# Substitutions in a minibinder against a Clostridium RNA polymerase sigma factor

The target was an RNA polymerase sigma factor from Clostridium, possibly a single domain of it.

Target sequence: MQSKFEQLYDTYYDCVYRYIFVSVKNKRNAEDIIATVFTKIFENEDKIIEVETSKNWVFHIAYNTILDFHRKNSKVIYIENFLDIRSENFGYEGIVSS

Starting binder sequence: MSKAEKEAEKNRQVVYQMTVIRKYHQRSEKQGDKKTIKRLEELKEMVYVISDSDDEKFVKRTKKKVRKALKKIKKRIEAIAKAMQ

This is the structural model for those sequences.
């Protein structure tokens, strides 16, 4: 017998992955964000009535998790050295860290 | 199963294990269990290595190691929680 969390994971993993990857093209960051999303779902699985009616809730969590990720990185860097590879051409680079 | 389907299934299992690792990390932090926290950080790195690997035998073996370790950590987290009641 599958737990409700396992049912939610099986139902929503693929679409959540695609949604997050479109927003965050880095594989490691996407995996971290998706894992965070499902951690939050797991913490709240007792509140879930039906798997099929949970889509909006799941995507709300995904959306807010993406926002939190960007907020944590908002003071990061411009590519102040985005000119670094071509830095002798433009003078700076590194707006976004890898 | 196609190559793309095998890769998708690997990624799915990777994210599942990362999810479990994050859950146990939060609980171990609340319990102050530094030994388990350090072990969970090691398992997280192993999962990242699996995610980047094309070696199917290595991936399968390492996923089993992570799963076994997480079972032990789950039991430890539950034992500590019961002792704190």
């Amino acid at each position: 017998m599958q737990s409700k969390f396992e049912q939610l994971y099986d139902t929503y993993y693929d679409c959540v992955y695609r949604y997050i990857f479109v927003s965050v093209k880095n594989k490691r960051n996407a995996e971290d964000i998706i894992a965070t999303v499902f951690t939050k779902i797991f913490e709240n699985e007792d509140k879930i009535i039906e798997v099929e009616t949970s889509k909006n809730w799941v995507f709300h969590i995904a959306y807010n998790t993406i926002l939190d990720f960007h907020r944590k990185n908002s003071k990061v860097i411009y590519i102040e050295n985005f000119l670094d590879i071509r830095s002798e051409n433009f003078g700076y680079e590194g707006i976004v860290s890898s | 199963m196609s190559k793309a389907e095998k890769e998708a299934e690997k990624n799915r299992q990777v994210v599942y294990q990362m999810t479990v690792i994050r859950k146990y990390h939060q609980r171990s932090e609340k319990q102050g269990d530094k030994k388990t926290i350090k072990r969970l950080e090691e398992l997280k790195e192993m999962v990242y290595v699996i995610s980047d690997s094309d070696d199917e035998k290595f991936v399968k073996r390492t996923k089993k190691k992570v799963r076994k370790a997480l079972k032990k950590i789950k039991k430890r987290i539950e034992a500590i929680a019961k002792a704190m009641q």

All structures and binding outcomes below were computed, and none was measured.

## M18Y and T19Y

In the binder's first helix, M18 rested on target A35, while T19 lay against target F38 and T39, making a backbone hydrogen bond to the latter. With tyrosine at both positions, computed binding went down relative to the starting design. No reliable pose emerged. The rings may have crowded the interface, but their separate effects were unresolved.

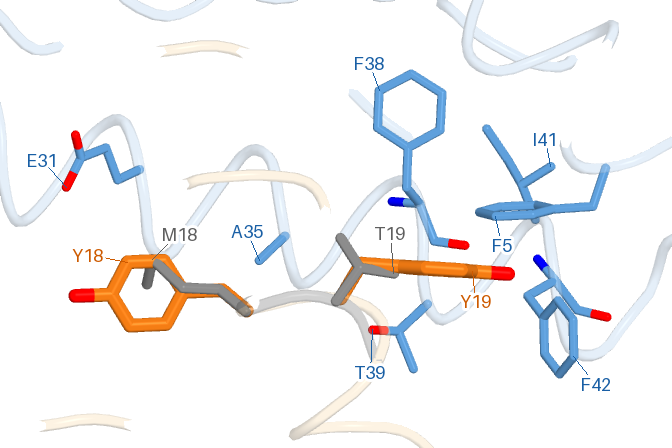
M18Y and T19Y overlaid on the earlier pose, with old side chains gray, new ones orange, and target residues, including A35, F38 and T39, blue. Throughout, dashed lines are the polar contacts of just the one model drawn; the text counts only contacts that most of the models share.

## S51Y

Binder S51, in the second helix, hydrogen-bonded to target K27 and E31. The tyrosine candidate ranked lower than the starting design. Its placement was uncertain, but a bulky ring plausibly could not reproduce serine's short-range polar contacts.

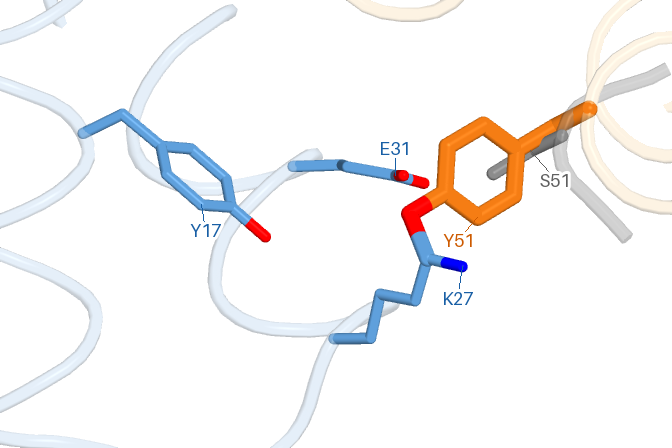
S51Y beside target Y17, K27 and E31.

## Q17L

Q17, in the binder's first helix, had no consistent target partner. Leucine was predicted to be tolerated, with no clear gain, and was not kept. It also made no lasting contact, which probably explained the indifference, although binder R22 lost its salt bridge to target D32.

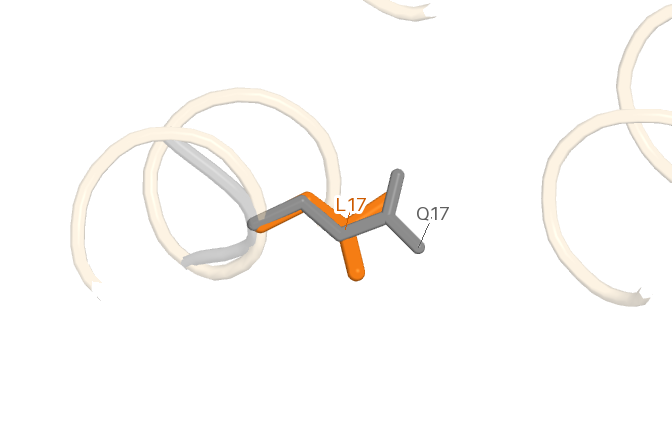
Q17L, with no target residue near enough to draw.

## T19Y

This candidate changed only binder T19, the neighbor of target F38 and T39. It came out behind the starting design in the prediction and could not be placed confidently. Tyrosine here was thus unfavorable even without M18Y, perhaps because it was too large.

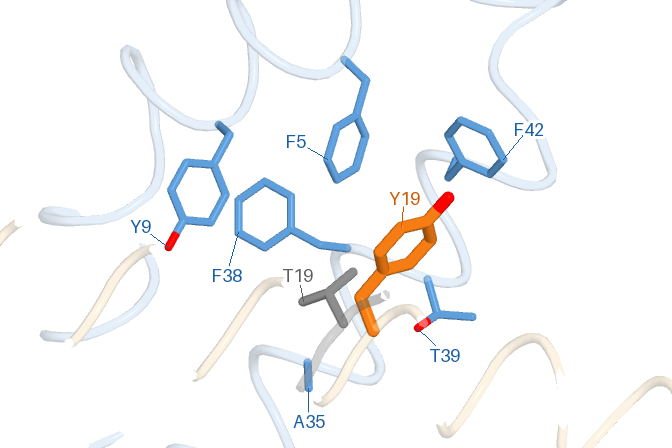
T19Y among target F5, Y9, F38, T39 and F42.

## Y48I

Y48, in the binder's second helix, leaned on target R28 and hydrogen-bonded to target D32. Isoleucine was predicted to be damaging. There was no dependable pose to inspect, but a shorter, nonpolar side chain would be expected to forfeit the bond to D32.

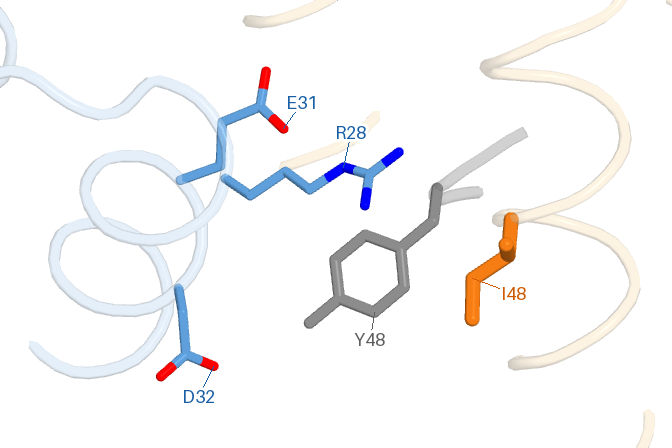
Y48I near target R28, E31 and D32.

## M18N

Binder M18, which covered target A35, became asparagine. Computed binding went down, so the starting sequence remained the working design. The geometry was uncertain, though a short polar amide probably suited alanine's methyl group less well than flexible, hydrophobic methionine.

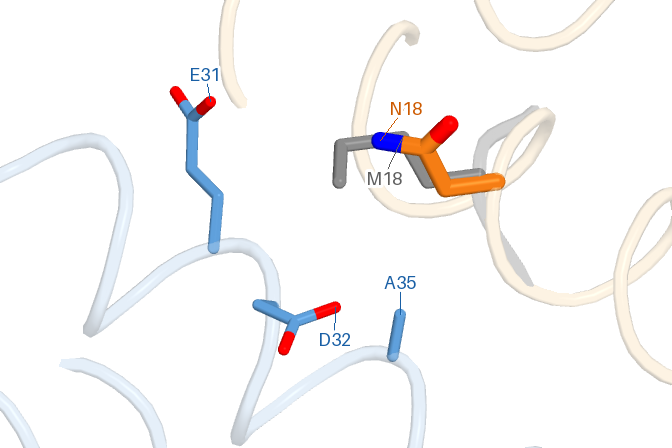
M18N near target E31, D32 and A35.

## T19I

Isoleucine replaced binder T19 at its contact with target F38 and T39. The candidate came out ahead in the prediction and became the working design. I19 gave up the T39 contacts but nestled against target F5, Y9, A35 and F38. Branched like threonine yet wholly nonpolar, it likely filled this hydrophobic patch without the bulk of a ring.

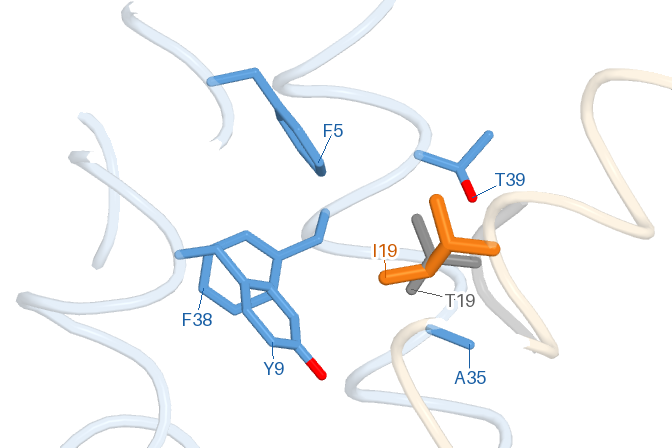
T19I among target F5, Y9, A35, F38 and T39.

## V15I

In the working design, first-helix V15 sat among target Y9, Y13, E31, I34 and A35. Isoleucine ranked lower. It retained only Y13 and E31 as partners, suggesting that even one extra carbon disturbed a close fit. Binder K10 no longer approached the like-charged target K27, but any relief was apparently insufficient.

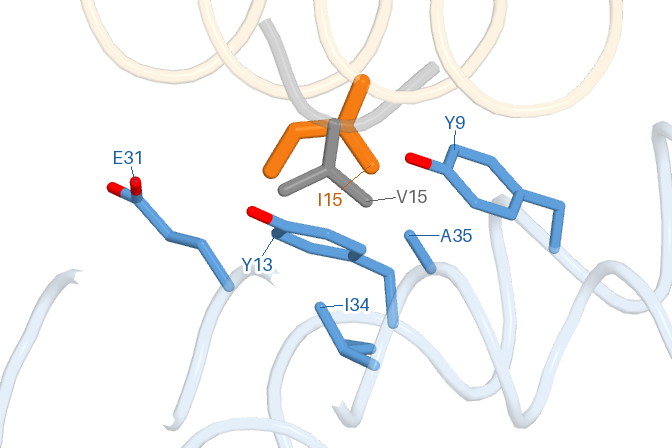
V15I among target Y9, Y13, E31, I34 and A35.

## I19F and K23E

Binder I19 touched target F5, Y9, A35 and F38, and binder K23, a turn further along, touched target F42. Substituting phenylalanine and glutamate sent computed binding down. The pose was unresolved. Crowding at position 19 would fit the tyrosine result, but the charge reversal could also have contributed.

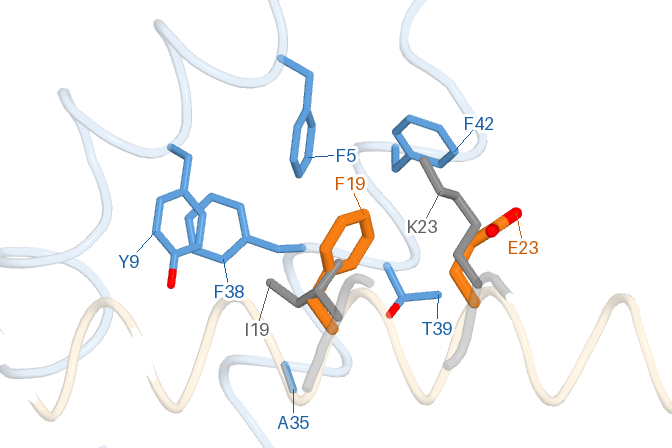
I19F and K23E near target F5, Y9, F38 and F42.

## R22Y and D52N

The binder's first-helix R22 lay over target A35 and hydrogen-bonded to target T36 and the D32 backbone. Its second-helix D52 formed a salt bridge with target R28. Tyrosine and asparagine together were predicted to be damaging. No trustworthy pose was available, so the cost could have come from the new ring, the lost negative charge, or both.

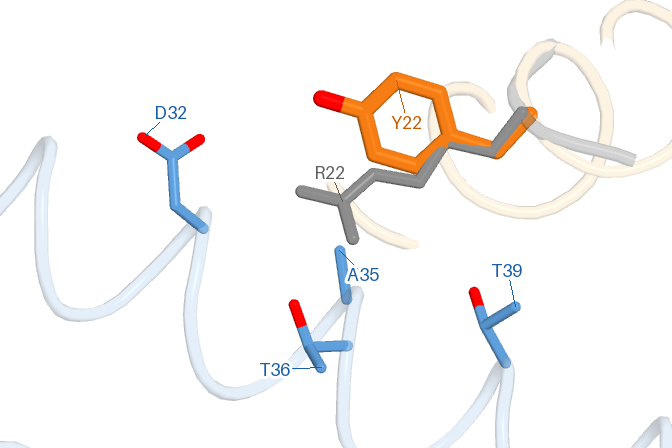
R22Y overlaid on the earlier pose, with target D32, A35, T36 and T39.

## K23V

Binder K23 rested against the ring of target F42. Valine was predicted to be advantageous and joined T19I in the working design. V23 touched the same residue, so the gain may have come from meeting an aromatic surface with a compact, uncharged side chain.

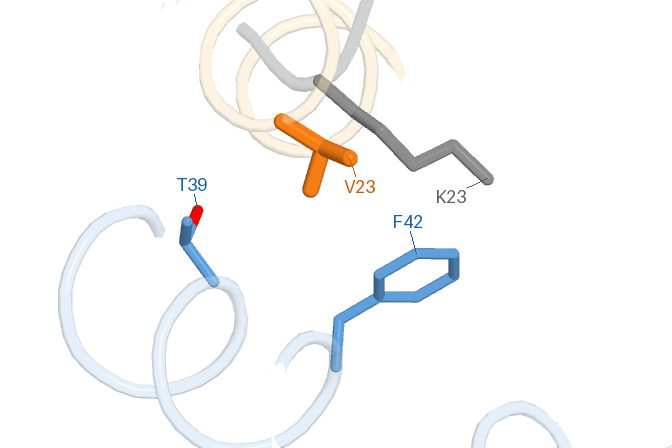
K23V beside target T39 and F42.

## R12Y and V23F

R12, in the binder's first helix, contacted target Y9 and Y13 and formed a salt bridge with target D10, while binder V23 met target F42. The candidate with tyrosine and phenylalanine ranked lower. Y12 kept those partners, hydrogen-bonding to D10, and F23 reached target T39 as well as F42. Losing the charge pair may have outweighed the added contacts, though neither substitution was tested alone.

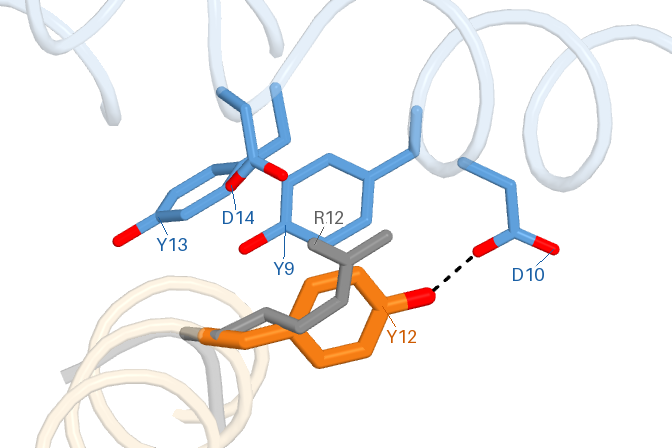
R12Y beside target Y9, D10, Y13 and D14.

## R22V and Y48M

Binder R22 now formed a salt bridge with target D32 and contacted A35 and T36, while binder Y48 engaged target R28 and D32. With valine and methionine, computed binding went down sharply. V22 only grazed target T39, and M48 found no stable partner. Stripping both positions of their hold around D32 probably explained the drop.

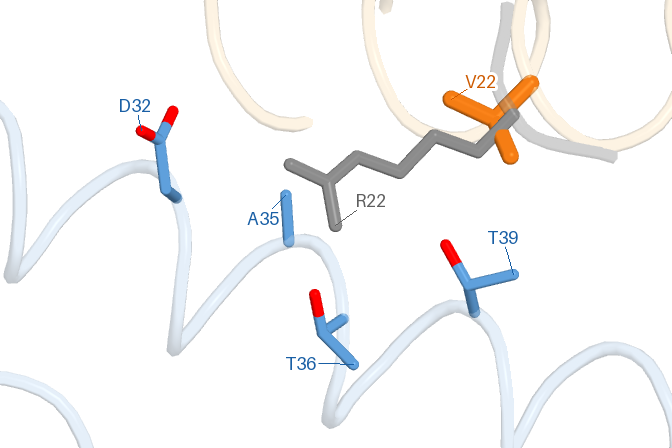
R22V near target D32, A35, T36 and T39.

## I19T and R22F

Binder I19, against target F5, Y9, A35 and F38, reverted to threonine, and binder R22, against target D32, A35 and T36, became phenylalanine. This candidate came out far ahead in the prediction, and both substitutions were carried forward alongside V23.

T19 touched target F5 and F38, while F22 spread across target D32, A35, T36 and T39. Binder V23 also gained packing against target T39, as did binder Y48 against target D32. Since isoleucine had earlier outranked threonine, the ring's broad coverage of the target helix was a plausible explanation, but the pair was never separated.

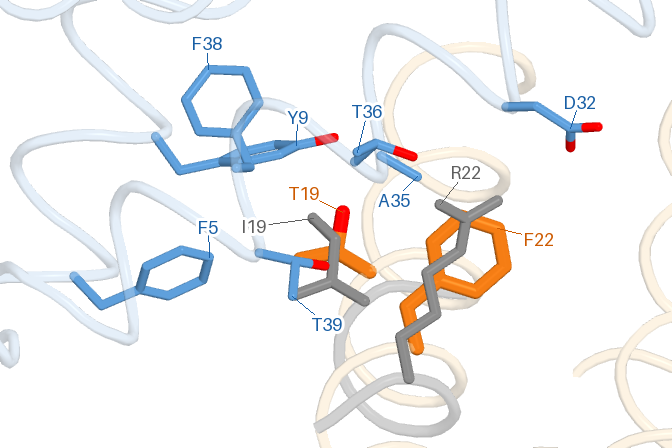
I19T and R22F with target F5, D32, A35, T36, F38 and T39.

## M18N and Y48W

Binder M18 still covered target A35, and binder Y48 lay against target R28 and D32. The asparagine and tryptophan candidate ranked far lower and yielded no convincing pose. M18N had already been unfavorable alone, and tryptophan may have added a cost by removing the hydroxyl available to D32.

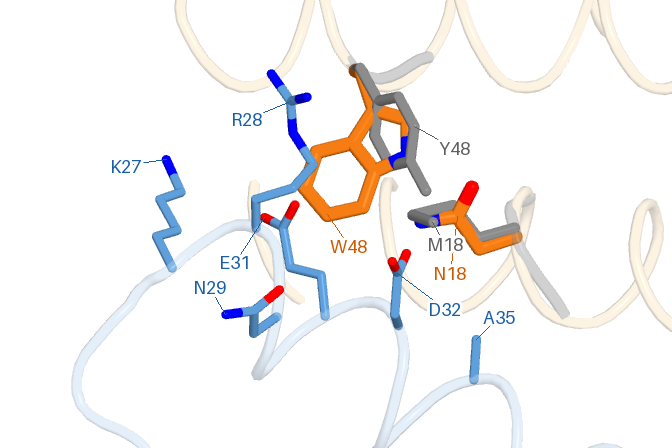
M18N and Y48W overlaid on the earlier pose, with target R28, E31, D32 and A35.

## V20F and Y48R

The binder's first-helix V20 had no regular target contact, whereas its Y48 touched target R28 and hydrogen-bonded to target D32. With phenylalanine and arginine, computed binding went up, and both entered the working design.

F20 reached target F5 and F42. R48 formed a salt bridge with D32 while lying against R28 despite their like charges. Binder T19 regained its backbone hydrogen bond to target T39, and binder R27 traded contact with target F42 for a salt bridge with target E43. Aromatic packing, charge pairing or both could have produced the gain.

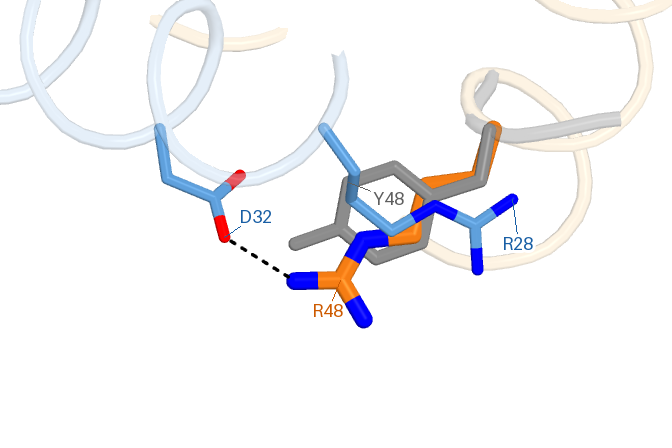
Y48R beside target R28 and D32.

## N11Q

N11, in the binder's first helix, hydrogen-bonded to target K27. Glutamine left computed binding about level and was not kept. Q11 merely brushed target Y13, Y17, K27 and E31. Binder D52 gained a salt bridge to target K27 while binder R12 lost a backbone hydrogen bond to target Y13, changes that may have offset each other.

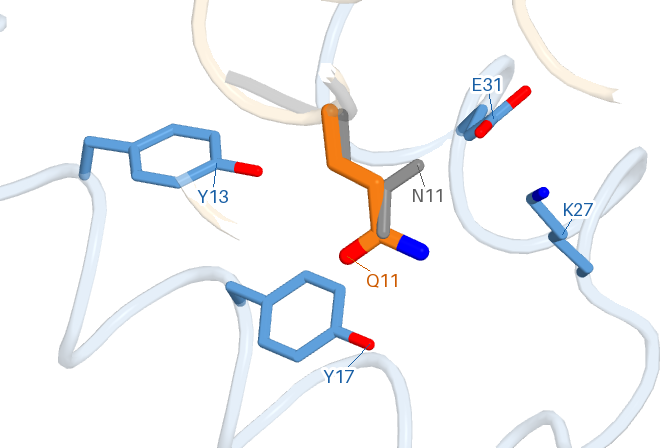
N11Q near target Y13, Y17, K27 and E31.

## The final design and what the predictions favored

The best design carried V20F, R22F, K23V and Y48R. It ranked far higher than the start, with a confidently predicted interface.

Final binder sequence: MSKAEKEAEKNRQVVYQMTFIFVYHQRSEKQGDKKTIKRLEELKEMVRVISDSDDEKFVKRTKKKVRKALKKIKKRIEAIAKAMQ

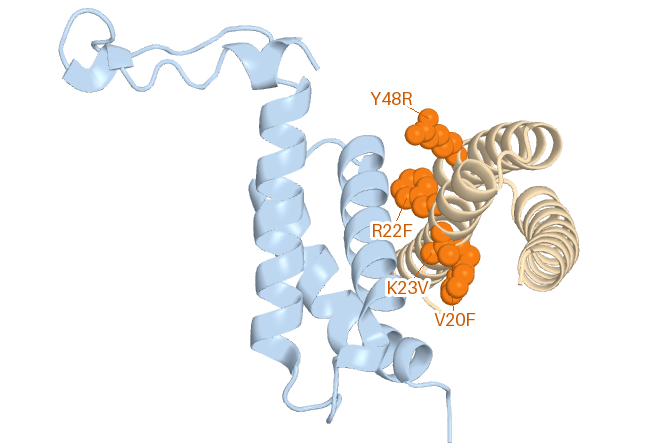
The final complex, with the target pale blue, the binder pale orange, and side chains that differ from the start as orange spheres.

The predictions favored a largely hydrophobic face on the binder's first helix, with side chains sized to each site. Compact residues suited the center: valine at 15 against target Y9, Y13 and I34, and threonine or isoleucine at 19 against target F38. Methionine at 18 covered target A35, and valine at 23 met target T39 and F42. Around them, the best design placed aromatic rings at 16 and 20, near target F5, and at 22, along the target helix from D32 to T39.

Polar contacts flanked this face. Binder E7, R12, R27 and R48 paired with target K27, D10, E43 and D32, respectively, and the small binder S51 hydrogen-bonded to target K27 and E31. Position 48 fared best with tyrosine or arginine, both able to bond to D32.

The predictions disfavored isoleucine at binder positions 15 and 48, asparagine at 18, and tyrosine at 19 and 51. Paired substitutions argued more tentatively against phenylalanine at 19, removing the charge at 12, or giving up the contacts of 22 and 48 together.